The starting design was an antibody Fv of 225 residues, and it had no settled way of sitting on its target, a tetratricopeptide repeat protein from Fusobacterium. All structures and binding outcomes here were computed, and none has been measured.

Target sequence: MAANYEKMGDYENAAKYYFKVITEENRRDTWIYKKAGAVFKKIGKYVEALDCYKKAKEFNGKNSSKEIDAEIAWLERKMK

Starting design: VH: EVQLVESGGGLVQPGGSLRLSCAASGFGILKYYIHWVRQAPGKGLEWVASILSFFGVTYYADSVKGRFTISADTSKNTAYLQMNSLRAEDTAVYYCARQKFGEPIDYWGQGTLVTVSS VL: DIQMTQSPSSLSASVGDRVTITCRASQSILNDLAWYQQKPGKAPKLLIYSASSLQSGVPSRFSGSRSGTDFTLTISSLQPEDFATYYCQQYYMYPFTFGQGTKVEIK

The two are predicted to dock like this:
Amino acid sequence: MAANYEKMGDYENAAKYYFKVITEENRRDTWIYKKAGAVFKKIGKYVEALDCYKKAKEFNGKNSSKEIDAEIAWLERKMK
Amino acid sequence: EVQLVESGGGLVQPGGSLRLSCAASGFGILKYYIHWVRQAPGKGLEWVASILSFFGVTYYADSVKGRFTISADTSKNTAYLQMNSLRAEDTAVYYCARQKFGEPIDYWGQGTLVTVSS
Amino acid sequence: DIQMTQSPSSLSASVGDRVTITCRASQSILNDLAWYQQKPGKAPKLLIYSASSLQSGVPSRFSGSRSGTDFTLTISSLQPEDFATYYCQQYYMYPFTFGQGTKVEIK
Repeated sequence: MAANYEKMGDYENAAKYYFKVITEENRRDTWIYKKAGAVFKKIGKYVEALDCYKKAKEFNGKNSSKEIDAEIAWLERKMK
Repeated sequence: EVQLVESGGGLVQPGGSLRLSCAASGFGILKYYIHWVRQAPGKGLEWVASILSFFGVTYYADSVKGRFTISADTSKNTAYLQMNSLRAEDTAVYYCARQKFGEPIDYWGQGTLVTVSS
Repeated sequence: DIQMTQSPSSLSASVGDRVTITCRASQSILNDLAWYQQKPGKAPKLLIYSASSLQSGVPSRFSGSRSGTDFTLTISSLQPEDFATYYCQQYYMYPFTFGQGTKVEIK
């Protein structure tokens, strides 16, 4: 459902759907939080995007991700 | 019916401590930002602190960093503001307010007055 | 930090008047701007979110608009219950900041 909203460019509904899935299914995986973070960033919801990427990093455990770290750094710089 | 009820305000001396409570009903606080916003007598609104319990994130205004701590107990559906090292400029009505992730603040409590005076 | 400069600080108006209140952000905040109404001794009440979206239950005489970093709250025909103080607030980034308020008084 959220992937269809993204393909149509309806990022507002994509963001709502990702948040709904995360909370209703109690998702604890890196992928869903990365997708949510990217969508919130696209719609200019930077506080929400940063919160999502931090959870993505948390669930990635000790595995590094240059993408996640770069997004966090970008959002943190933007919000200074 | 959504309600936020602040409590714990009162008169305290400079350097003292106070703990405010924000009891929520009609919704669960786990998935909402809870904000503390204060208003000094006759003055405007100033954001103080925020928590989103689902994500485990907190934010503070520079004026209160190191002195105030926001927390929540989702089993009691209550958020808290621990205020230490209080100063005269902390005198205000303290509101708690909720914000659904991705949306603006939509509900405010009635406020609780904190007076910091000798 | 993003400064929100609100004007005027106060105004006097009559019932039926068109009232305009402005708020300028010190940098781009996209549409992450809310307007609140506050009556004496009461908590603020959300009127407008996302710069121009009307909150449920708010009368249609309230409207909001954006031009770049300039935001406007308009009351098309002032009613007796609209005499209050109005605040803009940015929620684009922390720290969240408010305008200093505009007190709307009866003439």

Binder residues carry a VH or VL label and are numbered sequentially along each chain. All other residues belong to the target. Each mutant was built from the best design so far, called the parent, and compared with it.

Glutamine in place of VL Tyr92 was worth a look, because it improved predicted binding. The Fv now took up a defined position, with the glutamine against target Tyr46. A slimmer polar side chain may have fitted better there, though there were no reliable earlier contacts to compare. This mutant became the parent.

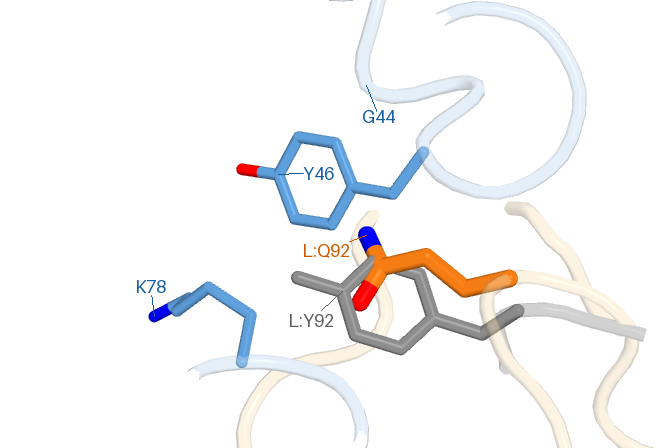
Glutamine (orange) in place of VL Tyr92 (gray), with target Gly44, Tyr46 and Lys78 in blue. The close-ups each come from a single predicted structure, whose polar contacts are dashed; the text follows the consensus of the predictions, so the two can differ.

I'd call asparagine in place of VH Phe101 a heavy loser for predicted binding. The ring, in CDR-H3, had rested against target Phe19, Phe40, Glu48 and Cys52, and the mutant could not be placed reliably. Probably the short asparagine gave up that packing and offered nothing in return. The parent stayed.

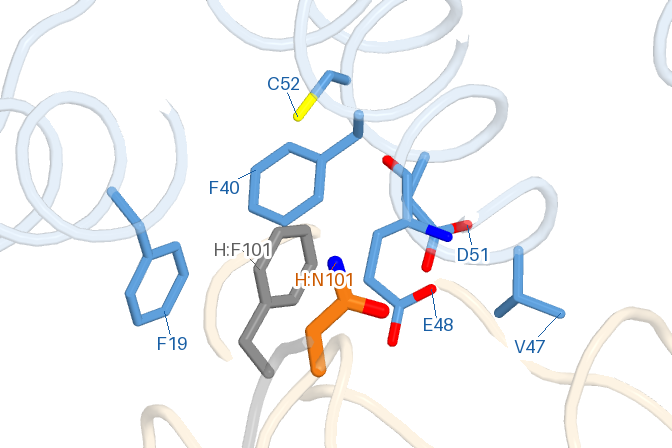
Asparagine in place of VH Phe101, overlaid on the parent's pose, with target Phe19, Phe40, Glu48 and Cys52.

With leucine in place of VH Gly102 and tyrosine back in place of VL Gln92, the modelled grip was looser than before. The glycine backbone had hydrogen-bonded to target Glu48, and the glutamine had touched Tyr46, but now no dependable pose emerged. Undoing the earlier gain could explain this alone, so the leucine's part was unclear. Neither change was kept.

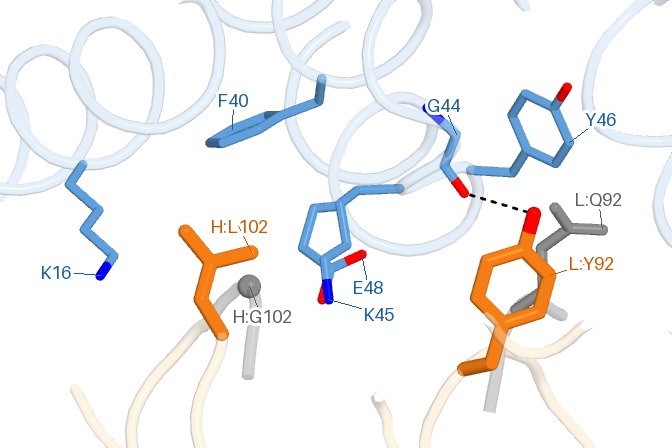
Leucine in place of VH Gly102 and tyrosine in place of VL Gln92, with target Phe40, Lys45, Tyr46 and Glu48.

For leucine in place of VH Glu103 plus tyrosine in place of VL Phe96, computed binding strength seemed higher than the parent's. The contacts did not show why: VH position 103 only grazed target Glu48 before and after, and either VL ring lay against Val47. Removing a negative charge near Glu48 may have helped. Both changes were carried forward.

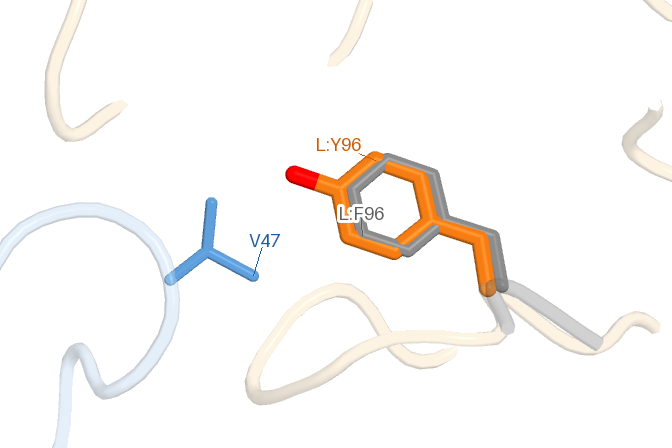
Tyrosine in place of VL Phe96, beside target Val47.

The next changes were aspartate in place of VH Tyr33 and tyrosine in place of VH Phe55. The predicted effect was a far looser hold, in a different pose. VH Tyr33 had packed against target Val47 and Asp51 and hydrogen-bonded to the latter, whereas the aspartate made no lasting contact, perhaps repelled by Asp51. VH Phe55 had nestled among target Phe19, Tyr33, Asp51, Cys52 and Lys55; its replacement met Lys16, Phe19 and Phe40. The pair was dropped.

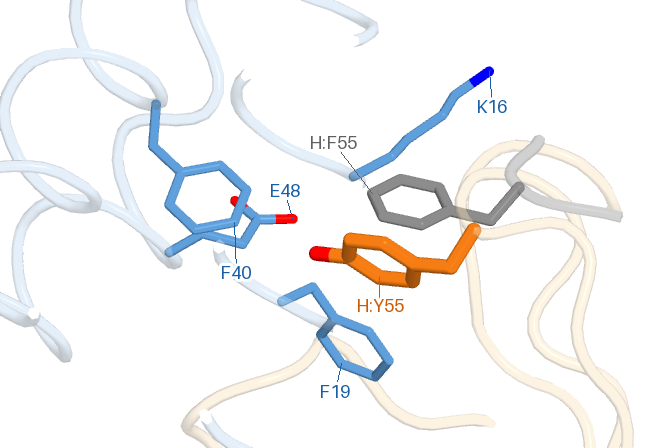
Tyrosine in place of VH Phe55, with the parent overlaid on the mutant's pose, near target Lys16, Phe19 and Phe40.

The mutant with asparagine in place of VL Asp32, modelled with the target, was seemingly a stronger binder. This CDR-L1 aspartate had formed a salt bridge with target Lys45. Asparagine hydrogen-bonded to that lysine and also to the backbone of Ile43 and Gly44, where a helix runs into a loop. An amide can donate hydrogen bonds to exposed backbone oxygens, while a carboxylate tends to repel them, so shedding the charge may itself have helped. This became the parent.

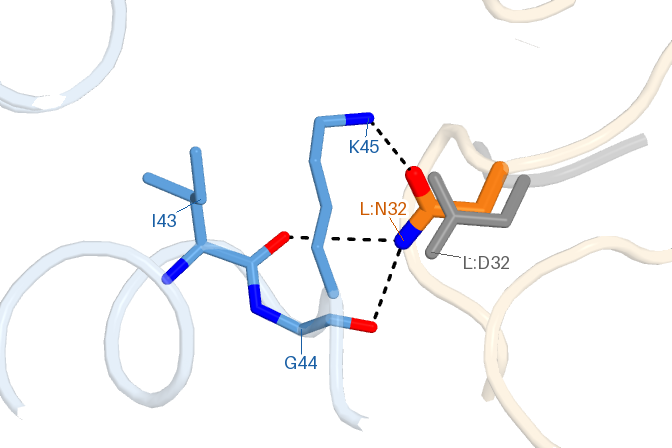
Asparagine in place of VL Asp32, with target Ile43, Gly44 and Lys45.

Arginine in place of VH Phe101, together with glutamate in place of VH Pro104, deserved a look because it improved predicted binding. The arginine left the ring's old patch to lie along target Lys16 and Lys20, forming a salt bridge with Glu24 despite the like charge of Lys20. The glutamate had no stable target contact.

Elsewhere, VH Tyr33 shifted its packing from Val47 and Asp51 to Phe19 and Glu48, and VH Lys31 gained a hydrogen bond to the Thr23 backbone. Such compensation may explain why the ring was dispensable here, though neither change can take sole credit. Both were kept.

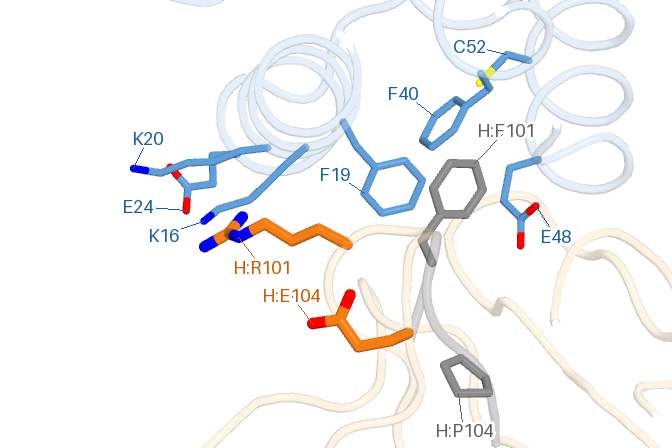
Arginine in place of VH Phe101 and glutamate in place of VH Pro104, with target Lys16, Phe19, Lys20 and Glu24.

I'd call histidine in place of VH Phe55, paired with valine in place of VL Leu30, a loser by a wide margin in predicted binding. Histidine hydrogen-bonded to target Tyr33 and still touched Lys55, but lost Phe19, Asp51 and Cys52. VH Val57 and VH Tyr59 also stopped packing against Asp51. The shorter valine only brushed Ile43, where leucine had sat snugly. Thinner hydrophobic contact at either site could have been responsible, and the parent stood.

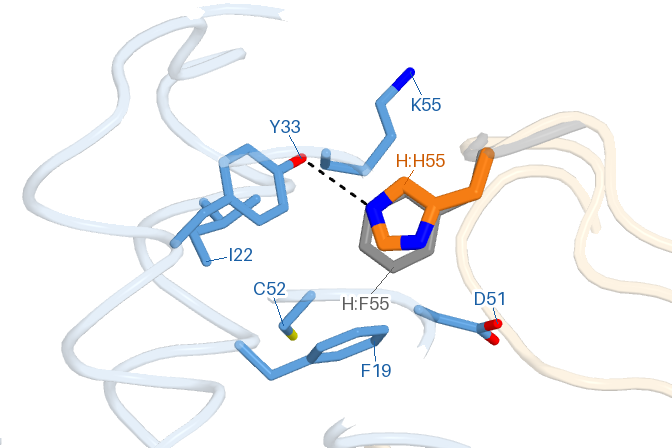
Histidine in place of VH Phe55, with target Phe19, Tyr33, Asp51, Cys52 and Lys55.

With tyrosine in place of VH Phe55 and proline in place of VL Asn32, the predicted grip was about as tight as before. Tyrosine retained most of the phenylalanine's neighbours, hinting that aspartate at VH position 33 had been the main trouble earlier. Proline traded hydrogen bonds to the target backbone for packing against Gly44 and Lys45, so those bonds appeared replaceable. Neither change was adopted.

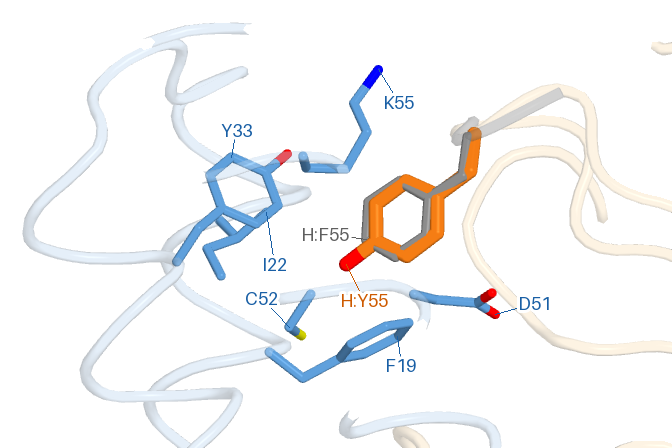
Tyrosine in place of VH Phe55, with target Phe19, Tyr33, Asp51 and Lys55.

For glutamate in place of VH Arg101 and valine in place of VH Leu103, computed binding seemed level with the parent's. The glutamate still touched target Lys16, losing both the Glu24 salt bridge and the like-charge encounter with Lys20. Valine preserved leucine's Lys16 contact and backbone hydrogen bond to Lys45, and added Glu12. Meanwhile VH Glu104 formed a salt bridge with Lys16 but neared the negative Glu12. Gains and losses plausibly cancelled, and the parent was retained.

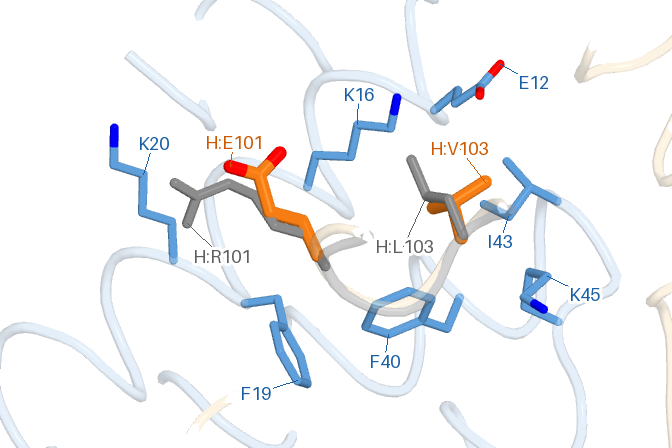
Glutamate in place of VH Arg101 and valine in place of VH Leu103, with target Glu12, Lys16, Lys20 and Lys45.

Then came alanine in place of VH Gly102, which left the expected hold neither tighter nor looser. Its methyl group settled against target Phe19 and Phe40, which glycine had only skimmed, but VL Tyr96 lost its hydrogen bond to Lys45. This apparently even trade was not carried forward.

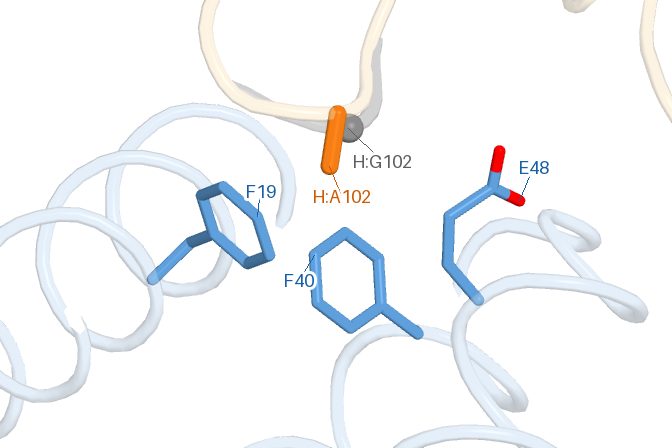
Alanine in place of VH Gly102, with target Phe19, Phe40 and Glu48.

Modelled with leucine in place of VH Tyr59 and tryptophan in place of VL Tyr94, the Fv was seemingly a much weaker binder, with no convincing pose. Both tyrosines had leaned on target Val47, and VH Tyr59 had also packed against and hydrogen-bonded to Asp51. Leucine cannot make that bond, and tryptophan may have been too bulky, but their effects could not be separated. Both were discarded.

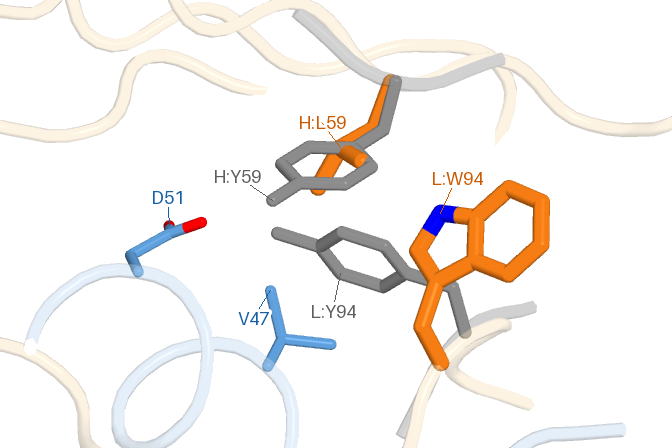
Leucine in place of VH Tyr59 and tryptophan in place of VL Tyr94, overlaid on the parent's pose, with target Val47 and Asp51.

Alanine in place of VH Phe54 with proline in place of VH Arg101 was worth a look, because it severely impaired predicted binding. The phenylalanine had covered target Ile22, Thr23 and Asn26, while alanine scarcely reached Thr23. Proline gave up arginine's contacts for Phe19, which VH Tyr33 and VH Leu52 no longer touched. A new salt bridge from VH Lys31 to Glu24 apparently could not offset the missing ring, a stiffer loop, or both. The parent remained.

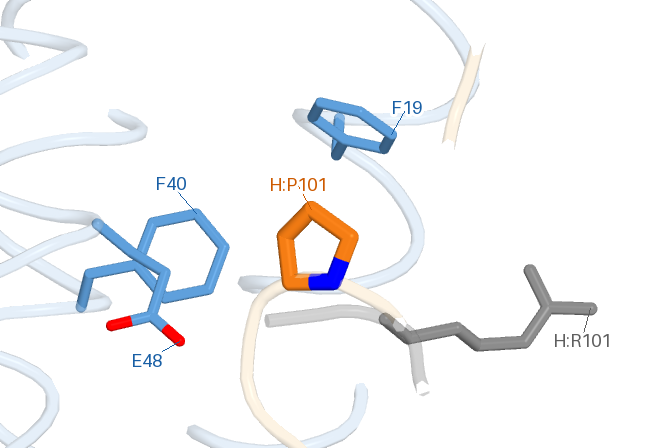
Proline in place of VH Arg101, with the parent overlaid on the mutant's pose, near target Phe19, Phe40 and Glu48.

I'd call asparagine in place of VL Ser50 a loser for predicted binding. The serine, in CDR-L2, had hydrogen-bonded to target Glu12, whereas asparagine merely rested against it, perhaps too long to keep that geometry. VH Phe54 also lost its packing with Ile22, as did VH Tyr59 with Asp51. Serine stayed.

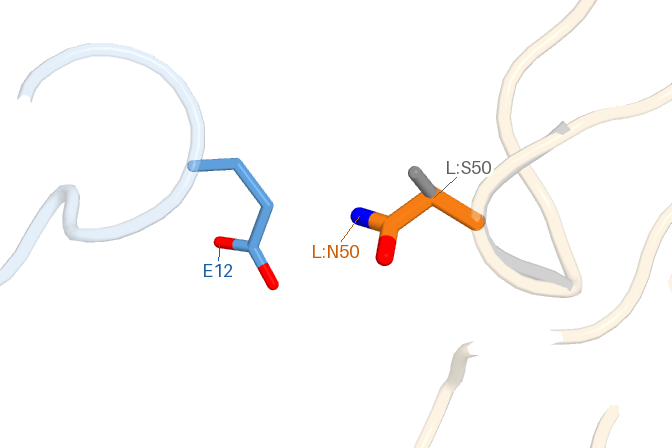
Asparagine in place of VL Ser50, beside target Glu12.

With histidine in place of VH Tyr33 and valine in place of VH Gly102, the computed grip was looser than before. Histidine lost the tyrosine's Phe19 contact and Asp51 hydrogen bond, and hardly met Glu48. Valine packed against Phe19 and Phe40 much as the tolerated alanine had. That made histidine the likelier cause, although valine's branching could also have strained the loop. The pair was set aside.

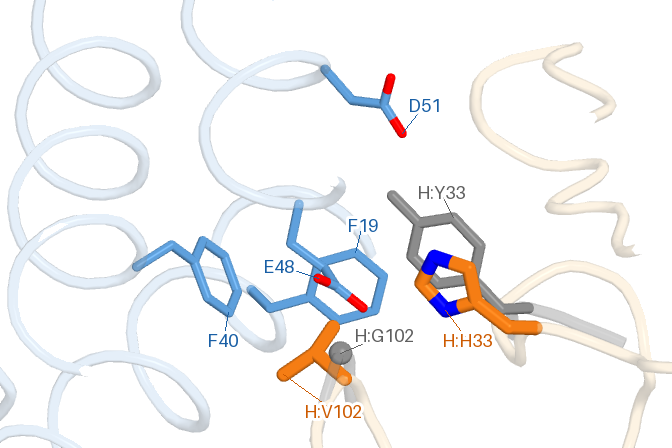
Histidine in place of VH Tyr33 and valine in place of VH Gly102, with target Phe19, Phe40, Glu48 and Asp51.

The best design overall carried VH Arg101, VH Leu103, VH Glu104, VL Asn32, VL Gln92 and VL Tyr96. It had a confidently modelled interface and was predicted to bind far better than the start.

Final design: VH: EVQLVESGGGLVQPGGSLRLSCAASGFGILKYYIHWVRQAPGKGLEWVASILSFFGVTYYADSVKGRFTISADTSKNTAYLQMNSLRAEDTAVYYCARQKRGLEIDYWGQGTLVTVSS VL: DIQMTQSPSSLSASVGDRVTITCRASQSILNNLAWYQQKPGKAPKLLIYSASSLQSGVPSRFSGSRSGTDFTLTISSLQPEDFATYYCQQYQMYPYTFGQGTKVEIK

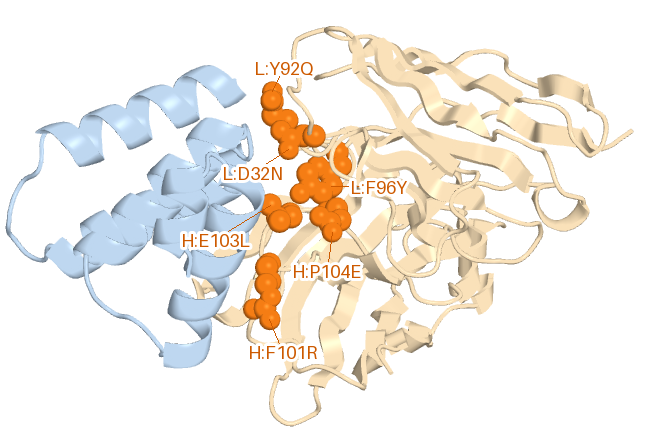
The final complex, with the target pale blue, the binder pale orange and side chains that differ from the start as orange spheres.

For this target, the predictions favored aromatic side chains across its helices: VH Phe54 on Ile22 and Thr23, phenylalanine or possibly tyrosine at VH position 55 beside Phe19, and VL Tyr94 on Val47. VH Tyr33 and VH Tyr59 combined packing with hydrogen bonds to Asp51. Along target Ile43 to Tyr46, the preference was for uncharged residues that fit closely, notably VL Asn32 and VL Gln92, while Glu12 was better served by the small hydroxyl of VL Ser50 than by an amide.

CDR-H3 allowed more choice: arginine or glutamate at VH position 101 alongside VH Glu104, glycine or alanine at 102, and leucine or valine at 103. The predictions argued against restoring tyrosine at VL position 92, putting an acid opposite Asp51, or removing an interface ring without compensating contacts, though much of that evidence came from paired changes.